A 67-residue minibinder against a phenylacetyl-CoA epoxidase subunit

The target is subunit D of a putative bacterial 1,2-phenylacetyl-CoA epoxidase, or possibly one domain of it. Its sequence is: MNQKHDESDQDPAASSKLTREDMLDVLRNVIDPDLQMNIVDLGLVYEVEHLDDGRVAVKMTLTTPHCPYGPALIAEVKAMLMMVRGVAGVQVDLVWDPPWGTDRLTEEGRLALGLDI

The site is a mostly helical surface where alanines and methionines lie among charged side chains. The starting binder is: QSHMSPEEIDRMYVRAAKIVRHMIEDEGMSAEEVIEEAKKKAGDPDYLAAYNFAKKHPGFIKKLAAQ

In silico complex, binder last:
Amino acid sequence: MNQKHDESDQDPAASSKLTREDMLDVLRNVIDPDLQMNIVDLGLVYEVEHLDDGRVAVKMTLTTPHCPYGPALIAEVKAMLMMVRGVAGVQVDLVWDPPWGTDRLTEEGRLALGLDI
Amino acid sequence: QSHMSPEEIDRMYVRAAKIVRHMIEDEGMSAEEVIEEAKKKAGDPDYLAAYNFAKKHPGFIKKLAAQ
């Protein structure tokens, strides 16, 4: 984003504008119950965008299509983002392409699982 | 009987999120105050959900309240 007008230089109190990293930091609080790891480091969040109308759009997947925790996980994603100042609403698009696999783990995710996946 | 539909789960989380956000933004509560106030009002199912949510994510609530 162009920061033509001072969106608060270093200031968390500028506070109603979310960067991609701000939104990912929020979502790191959401833990996948099957793998016991946050959904960002699992690579489940494919896209996140703060739209011009104030809504946040999330494109994400699940580790399996038949995860019984899917509805609760999606609701938690919405709730976490809706609590943030400047968010007018949240829409989550559950997608299956590309399919999730362990190749989508971040470096942090690989380290946390202690795996050579 | 006790099983919630996906829509019921979504509404529960949405209402709980709105309660927590109101406590922070409109009432100026700290994270500890949010948890305590929601606990006090937890006889109301919406406040019970807010309490459970705030307890699950205390560091997150603390971060929101500090902003």
């Amino acid at each position: 984003m162009n920061q033509k007008h001072d969106e608060s230089d270093q200031d968390p109190a500028a506070s109603s504008k979310l960067t991609r990293e701000d939104m990912l930091d929020v979502l790191r609080n959401v833990i996948d119950p099957d793998l016991q790891m946050n959904i960002v480091d699992l690579g489940l969040v494919y896209e996140v965008e703060h739209l011009d109308d104030g809504r946040v759009a999330v494109k994400m997947t699940l580790t399996t299509p038949h995860c019984p925790y899917g509805p609760a996980l999606i609701a938690e994603v919405k709730a976490m983002l809706m609590m943030v100042r400047g968010v007018a609403g949240v829409q989550v698009d559950l997608v299956w392409d590309p399919p999730w696999g362990t190749d989508r783990l971040t470096e942090e995710g690989r380290l946390a699982l202690g795996l050579d996946i | 009987q006790s099983h919630m539909s996906p829509e019921e789960i979504d509404r529960m989380y949405v209402r709980a999120a709105k309660i927590v956000r109101h406590m922070i933004e409109d009432e100026g509560m700290s994270a500890e105050e949010v948890i305590e106030e929601a606990k006090k009002k937890a006889g109301d199912p919406d406040y019970l959900a807010a309490y459970n949510f705030a307890k699950k994510h205390p560091g997150f609530i603390k971060k929101l309240a500090a902003q």

On the target, the site runs from P71 along a helix to M82 and M83, continues into the loop from V84 to V87, and takes in V26 and N29. The binder meets it with helices 1, 3 and 4 and a loop.

All structures and outcomes here are computed rather than measured, with the effect of each sequence change inferred from a model's assessment of the interface. Each candidate is made from the best design so far, called the parent, and compared with it.

The first candidate is F53Y+L64S. The binder's F53, in helix 3, rests against target A79, M80 and M83, while L64, in helix 4, covers M83 and V84. Per the model, the pair probably impairs recognition of the target severely. Y53 keeps the same neighbours and adds a hydrogen bond to the backbone of A79, but S64 only grazes M83. Lost hydrophobic cover may outweigh the new bond, though burying the tyrosine hydroxyl could also be costly.

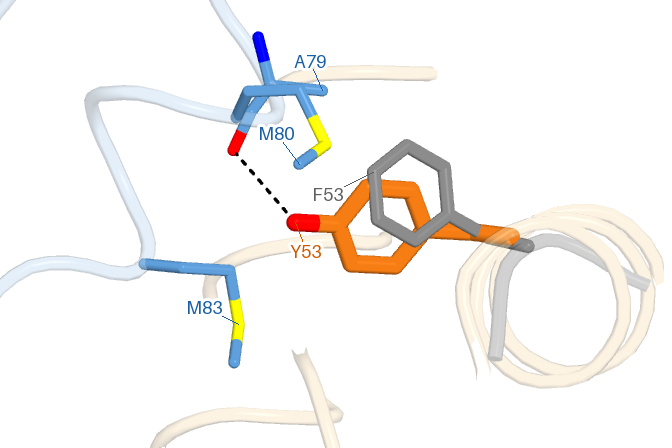
F53Y beside target A79, M80 and M83, with the old side chain in gray, the new one in orange and target residues in blue. Throughout, dashed lines are the polar contacts of just the one model drawn; the description keeps to bonds found in a majority of the models.

Next comes I9L+I61L. In helix 1, I9 touches target P71 and A72, and in helix 4, I61 brushes M83. When these mutations enter the parent, predicted binding is essentially unchanged, and neither is kept. L9 reaches the same residues, while L61 makes no lasting contact. Exchanging one leucine isomer for the other preserves size and hydrophobicity, which probably explains the tolerance.

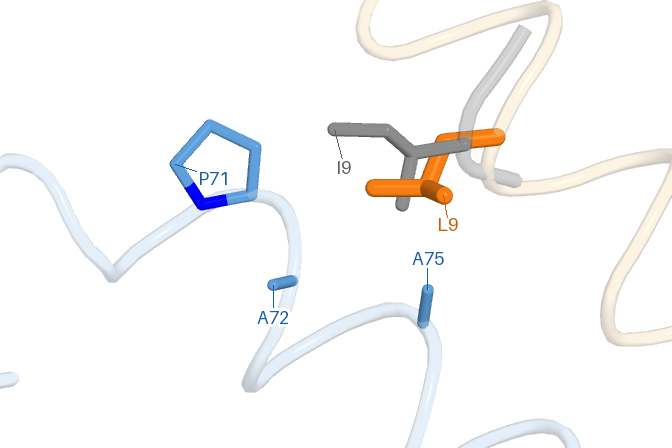
I9L with target P71, A72 and A75.

P6A+R21Q alters helix 1, where P6 lies against target P71, and R21 touches M83 and hydrogen-bonds to the backbone of M82 and V87. Modelled affinity holds, and the parent stays. A6 still meets P71, Q21 keeps M83 without the hydrogen bonds, and the binder's A17 picks up M82. Those bonds may be worth little on balance, since water can also satisfy an exposed backbone.

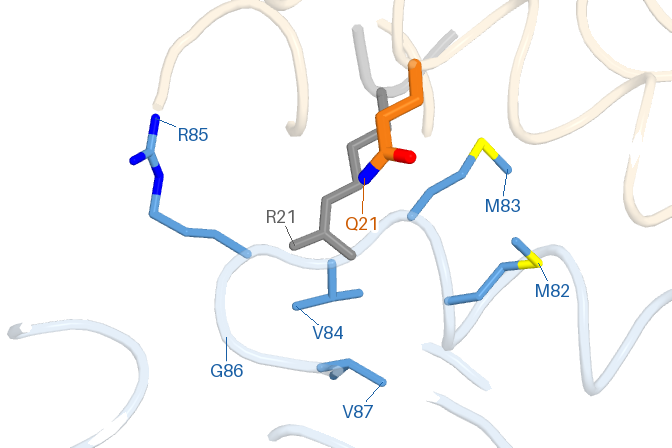
R21Q with the target stretch from M82 to V87.

Y13F+F53Y removes one hydroxyl and adds another. Y13, in helix 1, lies over target A75, E76 and A79, and F53 over A79, M80 and M83. Relative to the parent, the predicted interaction is much weaker. Both new rings lose A79 while keeping their other partners. A poorer fit around this small alanine is a plausible cause, but either mutation could be responsible.

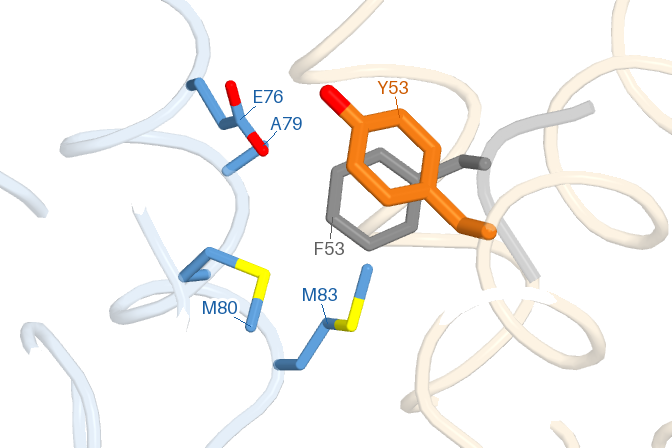
F53Y with target E76, A79, M80 and M83.

In F53Y+H57Q, the ring on target A79, M80 and M83 changes together with H57, a binder loop residue that touches N29 and M80 and hydrogen-bonds to E76. Built from the parent, this variant is predicted to be by far the weaker binder. Y53 trades M80 for E76, and Q57 keeps its packing but bonds to the backbone of N29 instead of to E76. Tyrosine at 53 has now fared badly with three different partners, which suggests that its hydroxyl suits this hydrophobic patch poorly.

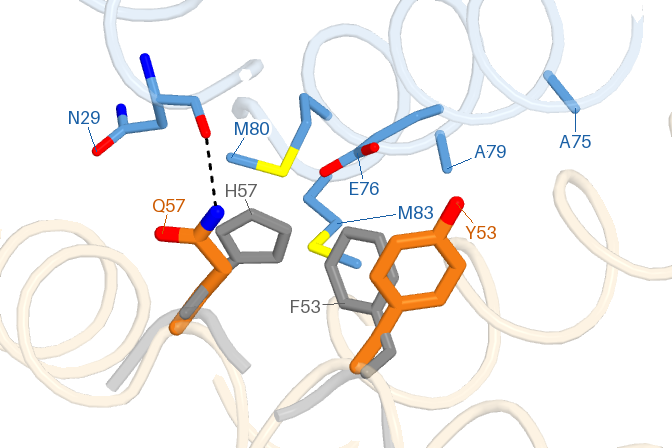
F53Y+H57Q with target N29, E76, A79, M80 and M83.

I9P+E25D changes both ends of helix 1. I9 contacts target P71 and A72, whereas E25 only skims M83, V84 and R85. According to the model, recognition probably suffers greatly. D25 forms a salt bridge with R85, but P9 has no stable contact, the binder's P6 leaves P71, and its Y13 loses E76 and A79. Proline cannot donate a backbone hydrogen bond, so it may distort the helix and displace its neighbours.

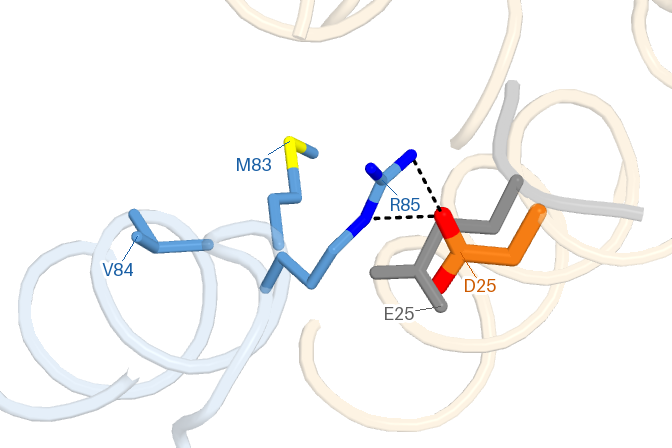
E25D with target M83, V84 and R85.

P6L+K56R replaces the proline next to target P71 and the helix 3 lysine that forms a salt bridge with E76. With both in the parent, predicted binding is weakened. L6 still touches P71 and R56 still pairs with E76, so the contacts do not explain the loss.

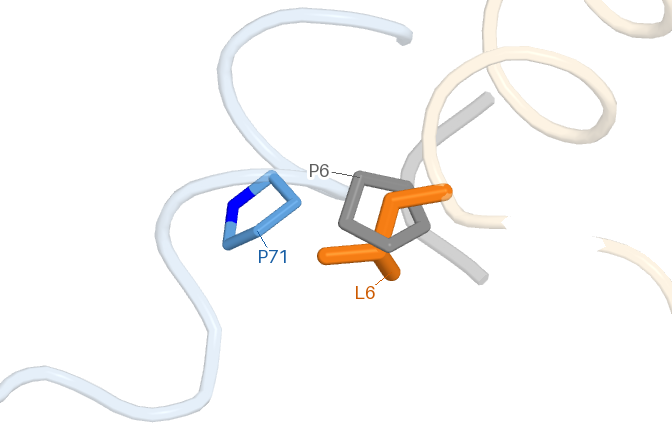
P6L with target P71.

R21K+I61E changes the arginine that touches target M83 and bonds to the backbone of M82 and V87, along with the isoleucine at the edge of M83. Expected affinity drops sharply as a result. The model cannot place this binder reliably, leaving no new contacts to read. Since glutamine was tolerated at 21, the likelier cause is a negative charge at 61, close to hydrophobic surface.

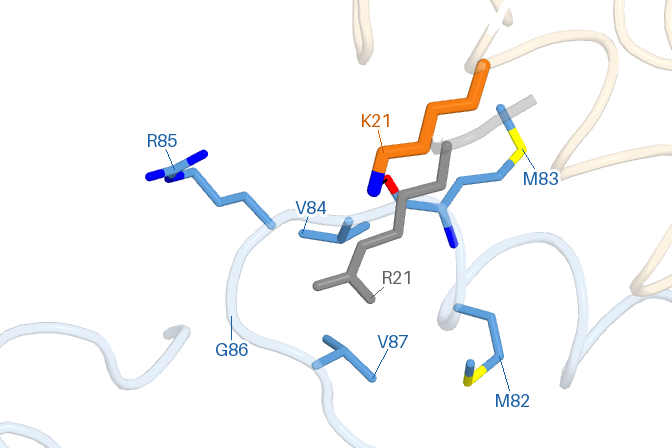
R21K with target residues M82 through V87.

Y13I+F60H replaces two aromatic residues. Y13 covers target A75, E76 and A79, and F60, in helix 4, spans V26, N29, M80 and M83. Compared with the parent, the modelled interaction is weaker. I13 loses E76, while H60 loses N29 and M83 but bonds to the backbone of M80. The smaller side chains probably cover the site less well.

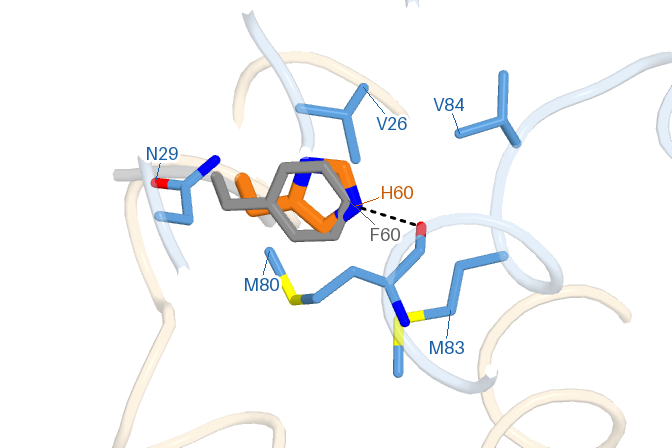
F60H with target V26, N29, M80, M83 and V84.

V20M+G43E is made, like everything so far, on the starting design. V20, in helix 1, touches target M83, and G43 sits in a loop with no regular target contact. Built from that parent, the variant is the stronger predicted binder and becomes the new parent. M20 stays on M83 and E43 stays off the target. Elsewhere, the binder's A17 gains M82, Y13 loses E76 and L64 loses V84. A longer, flexible methionine may fit M83 more closely, though E43 could instead help by restraining the loop.

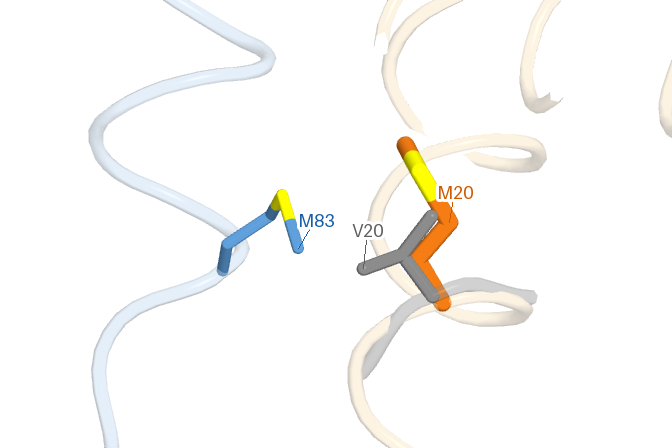
V20M with target M83.

In this parent, P6D+I61L changes residues that rest on target P71 and M83, respectively. The model indicates that recognition probably remains intact, and the parent is retained. D6 and L61 keep those same contacts. Position 6 may be exposed enough to accept a charge, and leucine again seems an adequate substitute at 61.

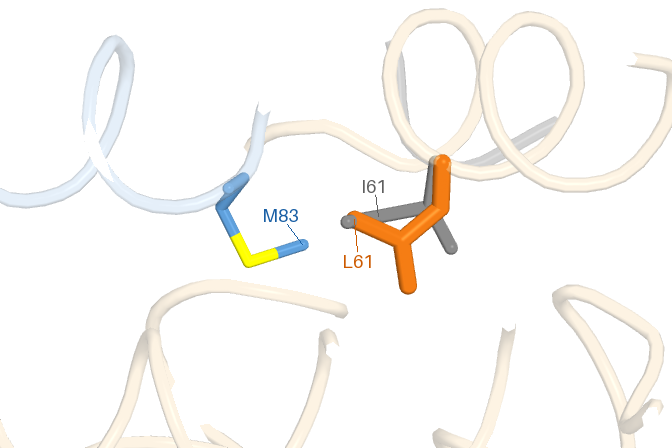
I61L with target M83.

E25K+L64A reverses the charge beside target R85 and shortens the leucine on M83. When the pair is introduced, computed binding is greatly weakened. K25 puts a positive charge near R85, A64 hardly reaches M83, and the binder's F53 loses M83 too. Repulsion and lost packing could both contribute.

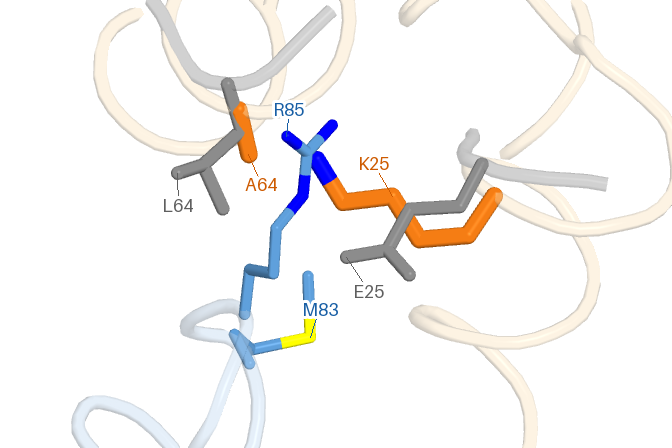
E25K+L64A with target M83 and R85.

F53H+L64A alters the ring on target A79, M80 and M83, and again the leucine on M83. Predicted affinity falls steeply. No dependable arrangement of the complex emerges, so the explanation rests on chemistry: a polar ring and a shortened side chain probably leave too little hydrophobic surface facing the methionines.

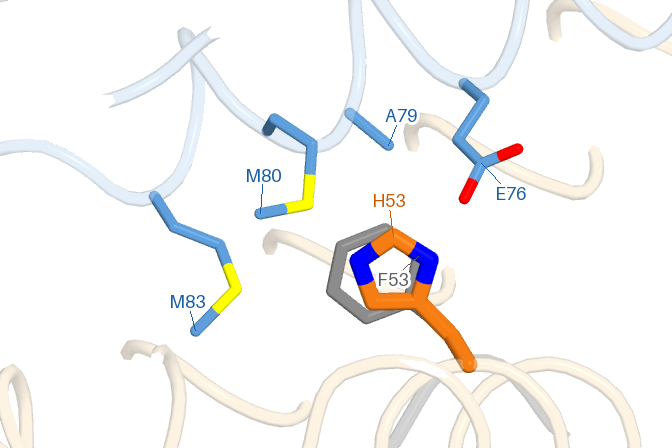
F53H with target E76, A79, M80 and M83.

I9L+F53L follows. In the current parent, I9 only brushes target A75, while F53 lies against A79, M80 and M83. Relative to that parent, the predicted interaction is stronger, and both mutations are carried forward. L9 sits against P71, A72 and A75, whereas L53 only skims E76 and A79. The binder's Y13 regains E76, and its H57 picks up N29. A smaller nonpolar residue at 53 may let the surrounding interface settle. I9L appeared earlier in a neutral pair, but on another parent, so the credit cannot be divided.

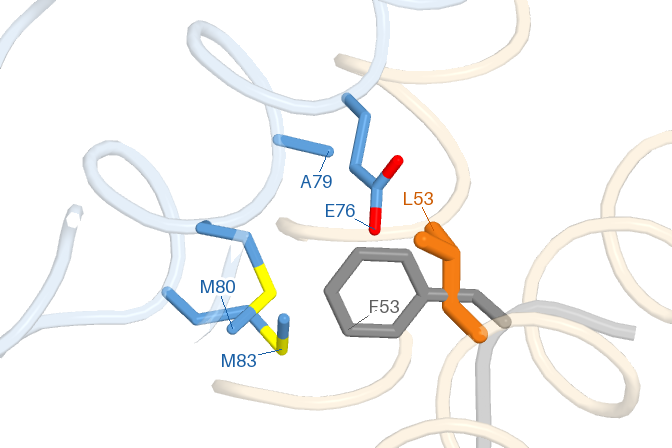
F53L with target E76, A79, M80 and M83.

E25D+H57N shortens two side chains. E25 lies against target R85, and H57 touches N29 and M80 and bonds to E76. Per the model, the pair probably impairs recognition. D25 scarcely reaches R85, N57 keeps only M80, and the binder's V14 loses M82. Reduced reach is a likely reason.

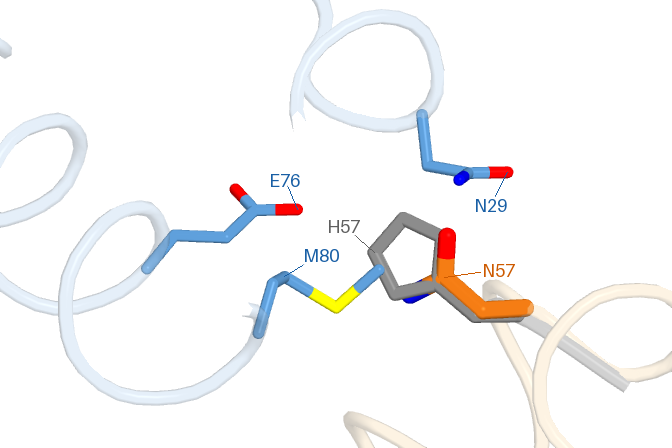
H57N with target N29, E76 and M80.

P6L+A17L places two leucines in helix 1, where P6 meets target P71 and A17 faces A79 and M82. Added to the parent, they weaken predicted binding greatly. The model finds no trustworthy placement for the binder. Leucine may be too bulky where A17 approaches the target helix, although P6L also appeared in an earlier losing pair.

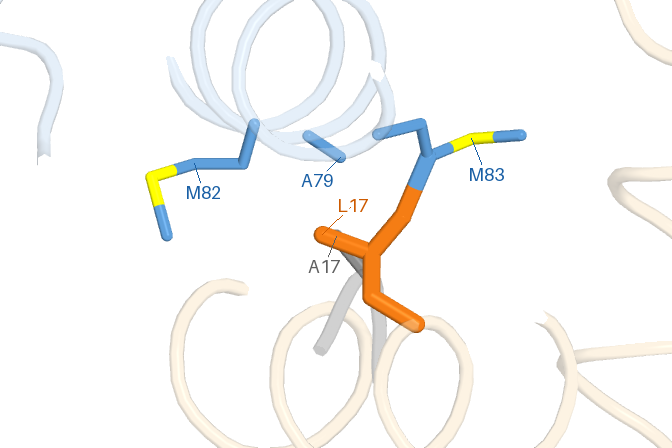
A17L with target A79, M82 and M83.

The best design overall carries I9L+V20M+G43E+F53L. It is predicted to bind far better than the start, and its interface is modelled with confidence. Its sequence is: QSHMSPEELDRMYVRAAKIMRHMIEDEGMSAEEVIEEAKKKAEDPDYLAAYNLAKKHPGFIKKLAAQ

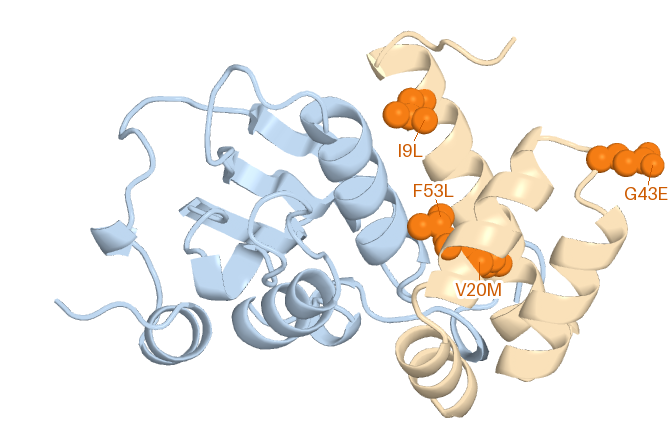
The final complex, with the target in pale blue, the binder in pale orange and the side chains that differ from the start as orange spheres.

The predictions favor hydrophobic cover over the target's methionines. The binder's M20, F60, I61 and L64 surround target M83, with F60 also reaching V26, N29 and M80, while its V14, A17 and K18 meet M82. Further along, binder L9 covers target P71, A72 and A75, and Y13 covers A75, E76 and A79. Aromatic rings at 13 and 60, a small residue at 17 and leucine at 53 belong to the favored combination, though paired mutations make each individual preference an inference.

Around that patch, the favored design matches the target's polar groups: binder D10 pairs with target K78, K56 and H57 engage E76, and E25 lies against R85. The bonds from binder R21 to the target backbone appear dispensable, and position 6 seems to accept alanine or aspartate more readily than leucine. The predictions argue against tyrosine or histidine at 53 and small residues at 64, and more tentatively against proline at 9, bulk at 17, a positive charge at 25, a negative charge at 61, and replacements at 57 that give up the bond to target E76.